The target was a Hedgehog/Intein (Hint) domain-containing protein from Rhodobacterales.

Target sequence: MSDMNMGGLRRAAQVFTPDLGPAGISASARILTARGERRLGELEPGDRLVSRSSGMVRLAGLSRFTCDVIPIALAPHALGNGKPSDLVHVTPAQKLLLRDWRAKLLYGSSAALAPAAALVDNGYITRTPRLKGMEMVTLLFDAPEILYIGMLECAFEPDEAAQAA

Starting nanobody, numbered sequentially along the chain: QVQLVESGGGSVQPGGSLRLSCVVSGYPYILRATGWFRQVPGKGLEWVSGILWASGNAYYADSVKGRFTISQDNAKNTVYLQMNSLKPEDTAMYYCAAAFYDYRSGEDFEYWGKGTQVTVSS

In silico complex, binder last:
């Protein structure tokens, strides 16, 4: 963990993109918690979640919302090595930790944070227009955290704007 | 058999332009992305630019942003680096790199060209 620091990671600033709306992950996606995998839609503030950056972190809050933009599907293994283990839908703004060829070739780093929109490859990471309106969840923490959703490493930053849901 | 062949290097004066090409022979593997790296003798390898093959999304190091443009011609399996407003500090050996997917093993791997020299001097 000492070589993985949220403050030292390349941020989405490497990819110039317009405002992508709120970050979120499908409420049906499964996240690793202290009690095993749970669906995001079933979480409550105070739940203890497994964090790459902190080991174990208490969920400070969450927002639920209807996705009014085109969601992005990540097919199984889209980011390599079982990431994700099953299909996961996210909003375009959802930040993902990259630790594979994408980090090296696209960001010049051993690791990078990027919004899902920047990763669309028209094969394994695709836009899904028919799934507008799906329920999304964003997780709120007191500090930056990276959590495991079907082995995807999803980044959550302290929320300056998205606490209203 | 994978092969990456760079070309287009050479000598130019400061302020000049060059266009590098990288022809990618990647059959039977699926090309994911390509990128350009450079190395000055006695220094480490420096990332310059990258591009996703399927989407065409392009990425740049801060030191070249606004001066270099990466592009691709999918029909020719070729990636280009247009280098404008060249400076002496851009002098380096430029390497093309690519990420490939082997669907039979389910694994990604990287491959590197042998490089092409760019020299910017008065």

All structures here were modeled, and every effect on binding is a prediction drawn from them, not a measurement.

## Trial 1: S55G, Y59E, A98F

In the binder's CDR2, Y59 packed against target V15, L106 and Y107 and hydrogen-bonded to the A118 backbone. Binder S55 grazed target V120 and N122, and A98 grazed L105. The variant was predicted to be equivalent to its parent, the starting design, which was retained. E59 kept only Y107, and binder W47 stopped packing on target L105. The contacts did not explain why these losses were tolerated.

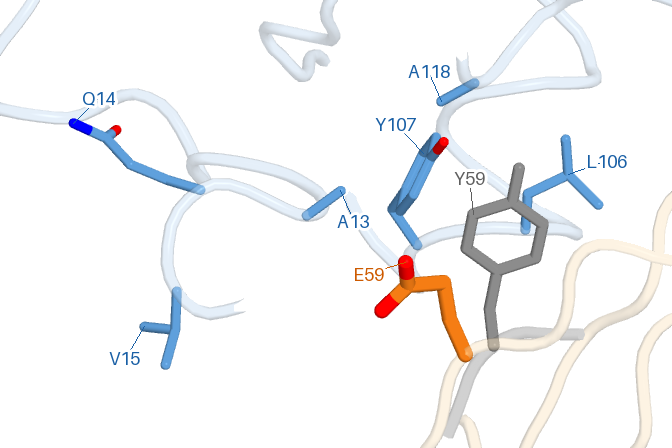
Y59E beside target V15, L106, Y107 and A118, with the old side chain gray, the new one orange and target residues blue. These views use one predicted model apiece and draw its polar contacts as dashes; a bond that most other predictions lack is treated as absent in the text.

## Trial 2: G50V, S55K, Y59R, A99Y

Alongside S55 and Y59, this trial changed binder G50, which brushed target L105 and L106, and A99, which rested on target W101. The set appeared severely detrimental to predicted binding. No reliable pose emerged, possibly because larger side chains at 50 and 99 crowded the interface.

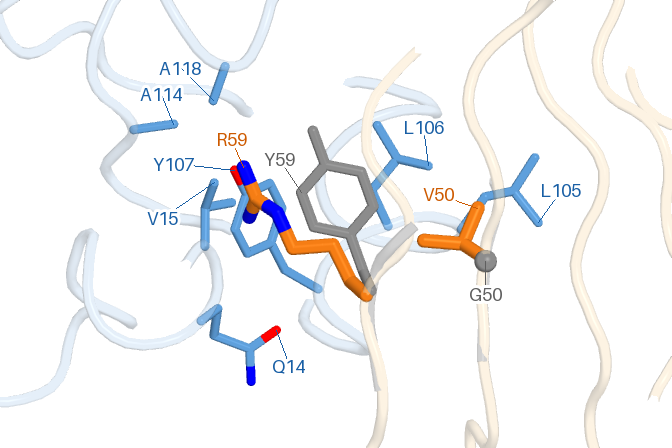
Y59R and G50V, overlaid on the parent's pose, near target V15, L105, L106 and Y107.

## Trial 3: L52M, A54Y, A99G, E110D

Binder L52 packed on target W101 and L106, A54 on D121 and A99 on W101, while E110 formed a salt bridge with target K104. The computed verdict was unfavorable. D110 kept the bridge and reached W101, but the other three positions each lost packing, which may have outweighed new salt bridges elsewhere.

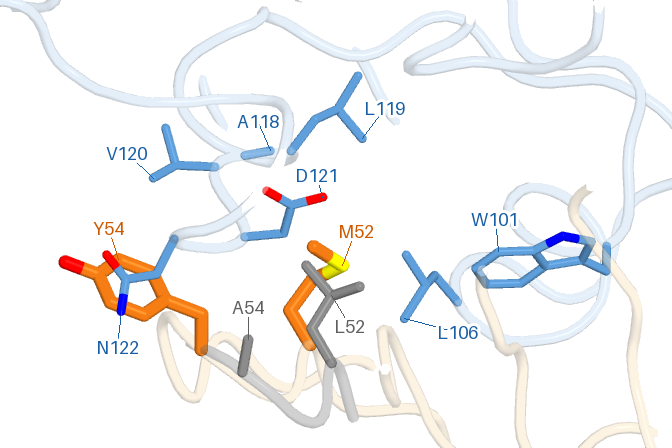
L52M and A54Y near target W101, L106 and D121.

## Trial 4: E110L

This substitution in CDR3 removed the glutamate paired with target K104. Relative to the parent, the predicted outcome was a wash, and it was not adopted. L110 packed on target K104 and L105, suggesting that nonpolar contact could stand in for the salt bridge.

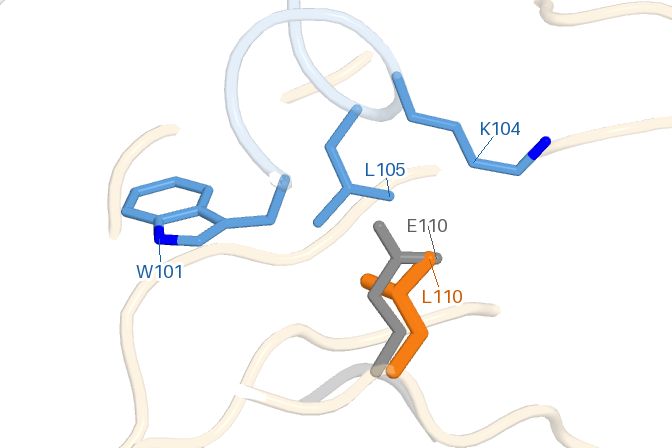
E110L beside target W101, K104 and L105.

## Trial 5: A33G

Binder A33, in CDR1, packed on target W101. The models read its replacement as a gain for binding, and the variant became the parent. G33 only skimmed target W101 and L105, but binder L52 now reached L119 and N57 hydrogen-bonded to the target's A118 backbone. Removing the methyl group probably let CDR2 settle closer.

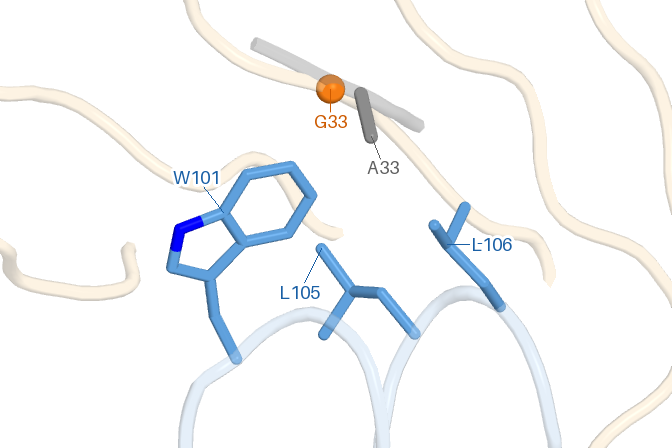
A33G beside target W101, L105 and L106.

## Trial 6: R32F, S55K, D108F, E110W

Binder R32 and D108 both packed on target W101, each near a like charge (target R102 and D100, respectively). R32 also touched Y124 and hydrogen-bonded to the A78 backbone, S55 bonded to the V120 backbone, and E110 paired with K104. The variant was predicted to be far inferior to the parent. It had no dependable pose, perhaps because it exchanged several polar contacts for bulk at once.

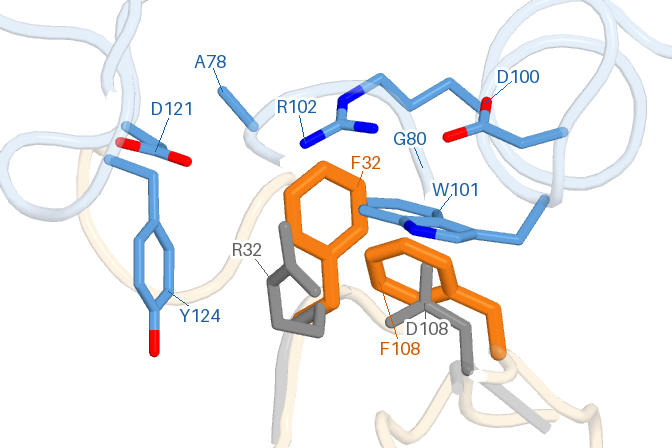
R32F and D108F, overlaid on the parent's pose, near target D100, W101, R102 and Y124.

## Trial 7: Y29F, R32Y, F100L, D108T

Binder R32 and D108 again lay against target W101 and near like charges, whereas Y29 and F100 made no lasting target contact. This variant scored better than the parent in the models and replaced it. Y32 packed on target W101, D121 and Y124, and T108 hydrogen-bonded to Y124, although CDR2 lost some contacts. Relief of both charge repulsions plausibly helped, but no substitution was tested alone.

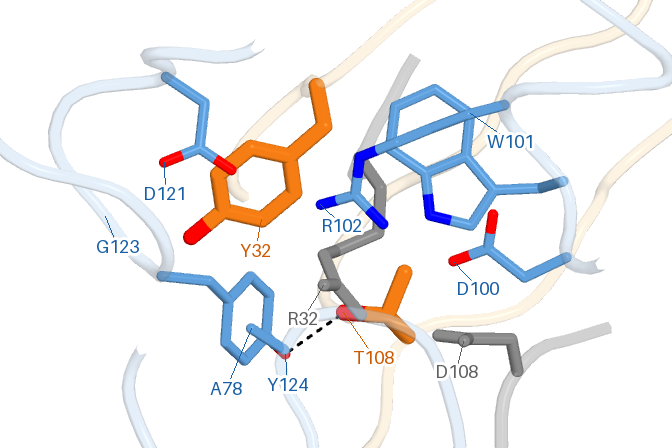
R32Y and D108T among target D100, W101, R102, D121 and Y124.

## Trial 8: Y32I

The ring of binder Y32 spanned target W101, D121 and Y124. Isoleucine appeared highly detrimental to predicted binding. It retained only W101, suggesting that a shorter, branched side chain could not bridge the target's helix and neighboring loop as the flat ring had.

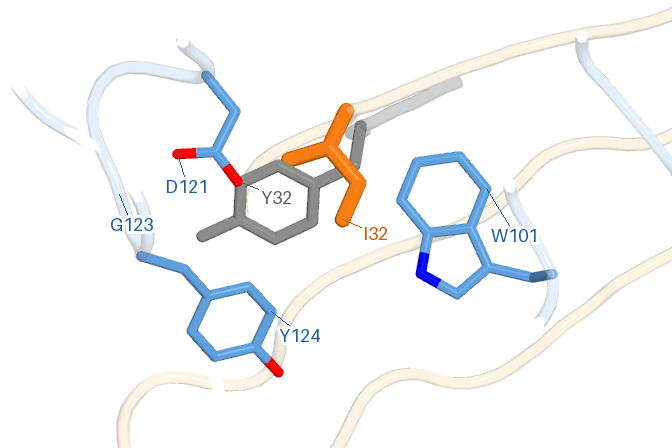
Y32I beside target W101, D121 and Y124.

## Trial 9: S55T, R104G, F109Y

None of these three binder residues made a steady target contact in the parent. The computed assessment was strongly unfavorable. T55 merely grazed target V120 and the others remained out of contact, so the interface offered no explanation.

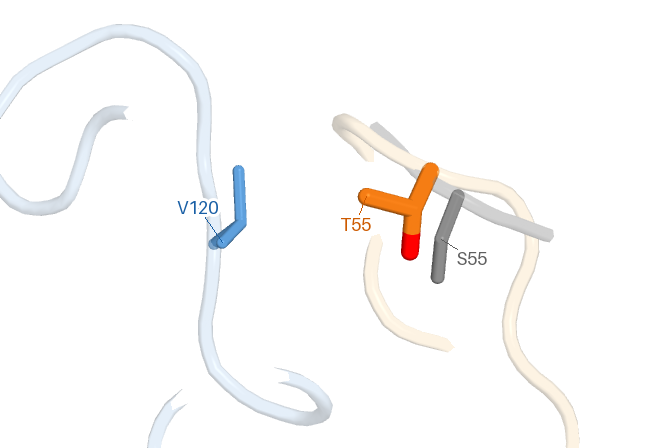
S55T near target V120.

## Trial 10: Y32N, I51F, A98I

Binder Y32 spanned target W101, D121 and Y124, while I51 and A98 lightly touched L106 and L105, respectively. The predicted outcome against the parent was a loss. N32 only brushed W101, and binder T108 lost its hydrogen bond to Y124. New contacts elsewhere apparently failed to compensate for the missing ring.

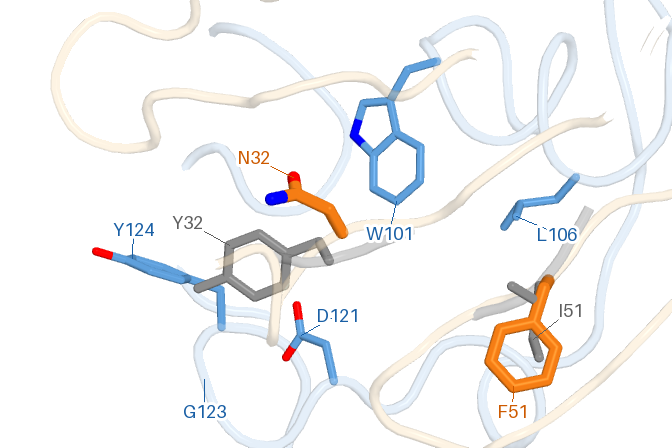
Y32N and I51F near target W101, L106, D121 and Y124.

## Trial 11: Y32V, G33L, Y101G, E110D

Besides Y32, this trial changed binder G33, close to target W101 and L105; Y101, which grazed target Y124; and E110, which packed on the target helix and paired with K104. The models pointed to a heavy loss for binding. No credible pose remained. Losing the ring at 32 and crowding position 33 were both plausible causes.

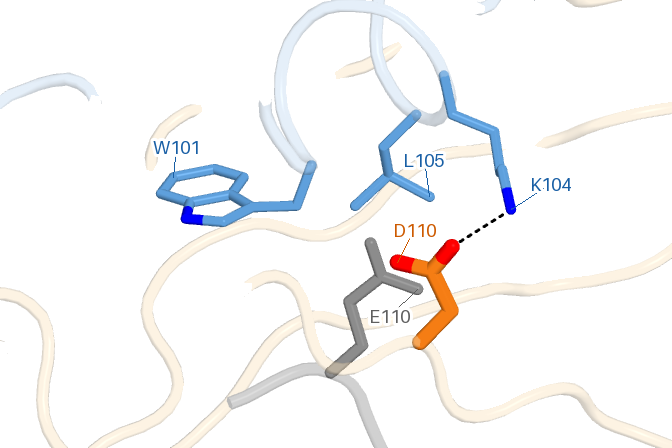
E110D beside target W101, K104 and L105.

## Trial 12: Y32D, G50D, Y59F, T108N

Binder Y32 and T108 both engaged target Y124, G50 bordered L105 and L106, and Y59 packed on V15, L106 and Y107. The variant was expected to bind far less well than the parent. It could not be placed with confidence, perhaps because two carboxylates now faced largely nonpolar surfaces.

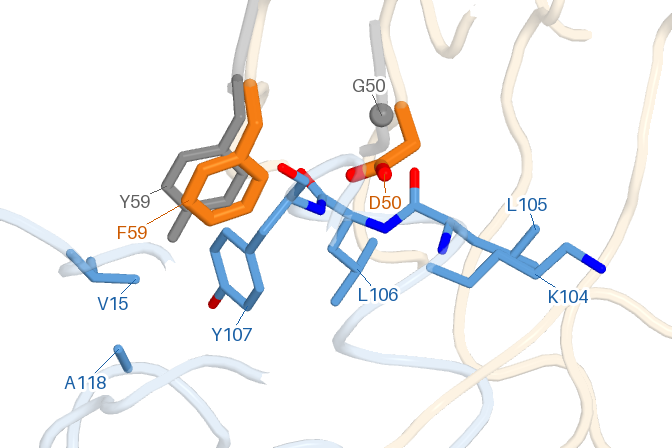
Y59F and G50D, overlaid on the parent's pose, near target V15, L105, L106 and Y107.

## Trial 13: I30R, W53T, F109Y

Binder I30, W53 and F109, one from each CDR, had no persistent target contact. The variant was predicted to be better and became the parent. R30 hydrogen-bonded to the backbone of target D121 and N122, while binder Y32 added packing on G123 and T108 on Y124. T53 and Y109 stayed out of contact. Arginine's long reach and hydrogen-bond donors probably suited this loop, though its contribution was not isolated.

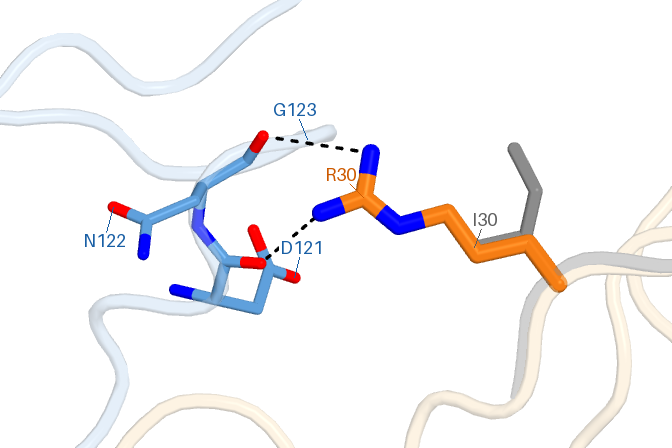
I30R beside target D121, N122 and G123.

## Trial 14: G50D

Binder G50 lay just within reach of target L105 and L106. Aspartate appeared very damaging to predicted binding. This substitution alone left no reliable pose, presumably by forcing a charged group into a tight, hydrophobic space. It might also have sufficed to explain trial 12.

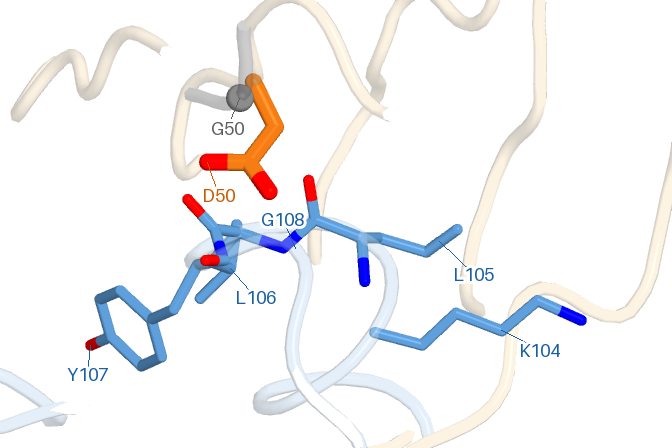
G50D, overlaid on the parent's pose, near target L105 and L106.

## Trial 15: T34I, L52W, A54W, Y59M

Binder T34 skimmed target L105 and L106, L52 packed on L106 and L119, A54 on D121, and Y59 on V15 and Y107. The computed call was markedly unfavorable. The tryptophans touched more target residues, but binder R30 lost its hydrogen bond to D121 and T108 its bond to Y124. The added bulk may have disturbed the fit along that target loop.

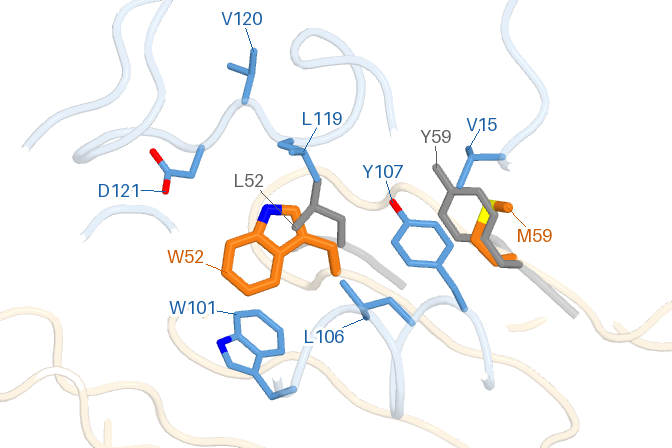
L52W and Y59M near target V15, W101, L106, Y107 and D121.

## Trial 16: T34F, G35W, L52M

Binder T34 and G35 lightly touched target L105, T34 also bordered L106, and L52 packed on L106 and L119. Compared with the parent, the predicted outcome was a large loss. The models found no convincing pose, probably because two aromatic side chains could not fit so near the target helix.

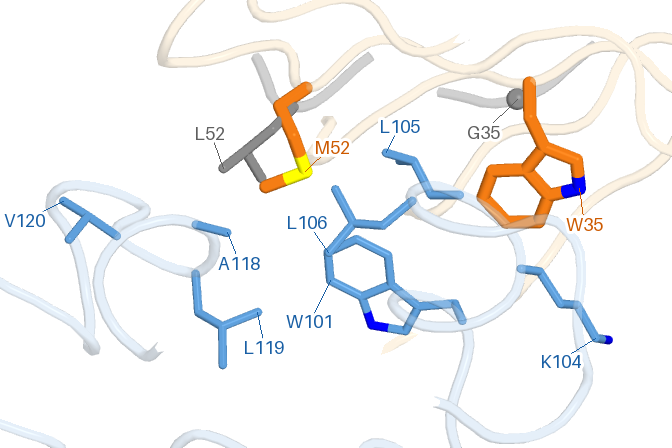
L52M and G35W, overlaid on the parent's pose, near target L105, L106 and L119.

## Trial 17: Y32D, N57G, E110A

Binder Y32 packed on target W101, D121, G123 and Y124, N57 grazed A118, and E110 touched L105 and paired with K104. The models indicated a steep loss for binding. The pose shifted: D32 kept only W101, A110 lost its contacts, and binder R30 lost both backbone hydrogen bonds. An acid near target D121 may have compounded the loss of packing.

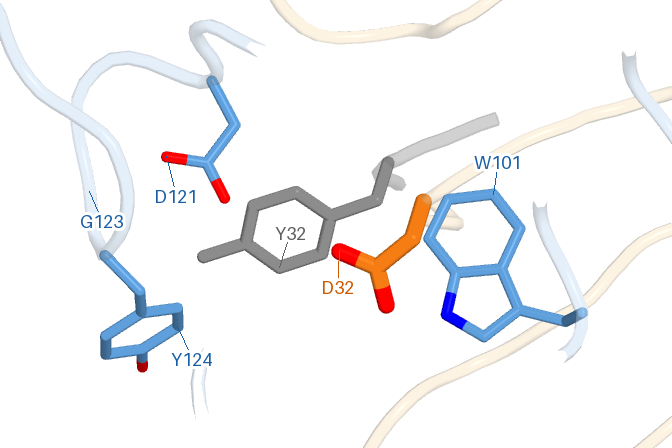
Y32D beside target W101, D121, G123 and Y124.

## Trial 18: Y32H, G50P, Y59S

Binder Y32 bridged target W101 and the D121–Y124 loop, G50 bordered L105 and L106, and Y59 packed on V15 and Y107. The variant was predicted to fall far below the parent. No trustworthy pose emerged. Proline may have distorted the strand at position 50, so histidine's suitability at 32 remained unresolved.

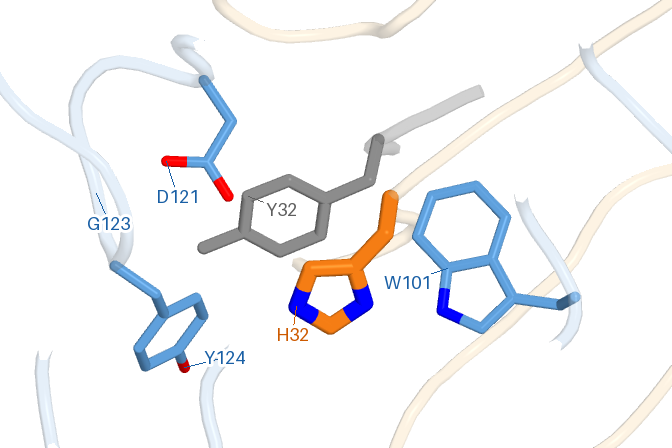
Y32H, overlaid on the parent's pose, near target W101, D121, G123 and Y124.

## The resulting design and the target's preferences

The best design came from trial 13 and carried Y29F, I30R, R32Y, A33G, W53T, F100L, D108T and F109Y. It was predicted to bind far better than the starting nanobody, with a confidently modeled interface.

Final sequence: QVQLVESGGGSVQPGGSLRLSCVVSGYPFRLYGTGWFRQVPGKGLEWVSGILTASGNAYYADSVKGRFTISQDNAKNTVYLQMNSLKPEDTAMYYCAAALYDYRSGETYEYWGKGTQVTVSS

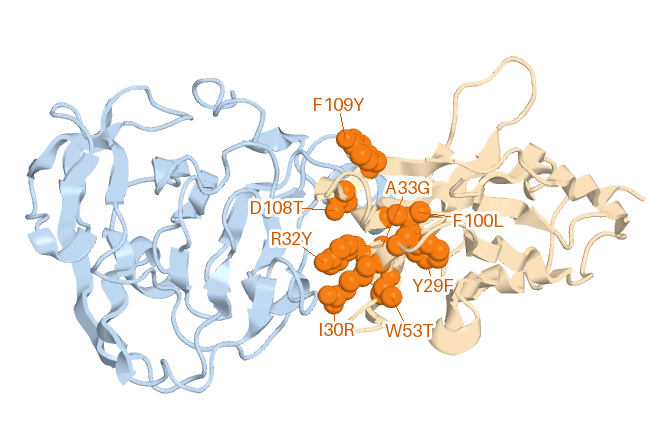
The final complex, with the target pale blue, the binder pale orange and side chains that differ from the start shown as orange spheres.

The predictions favored a binder that covered the target's W101–Y107 helical surface and also held its D121–Y124 loop. Tyrosine at binder position 32 joined the two, and every variant that replaced it fared worse. Arginine at 30 and neutral threonine at 108 supplied hydrogen bonds to the loop, although each arrived with other substitutions.

Nonpolar packing carried most of the remainder: binder F37, W47 and W112 along target K104–G108, L52 on L106 and L119, A99 on W101, and Y59 on V15 and Y107. Position 110 accepted either glutamate to pair with target K104 or leucine to pack against it.

The models favored glycine at binder position 33 and retaining glycine at 50, where aspartate was especially costly. On the weaker evidence of combined substitutions, they also argued against bulky side chains at 34, 35, 52 and 54, and against like charges facing target D100 and R102.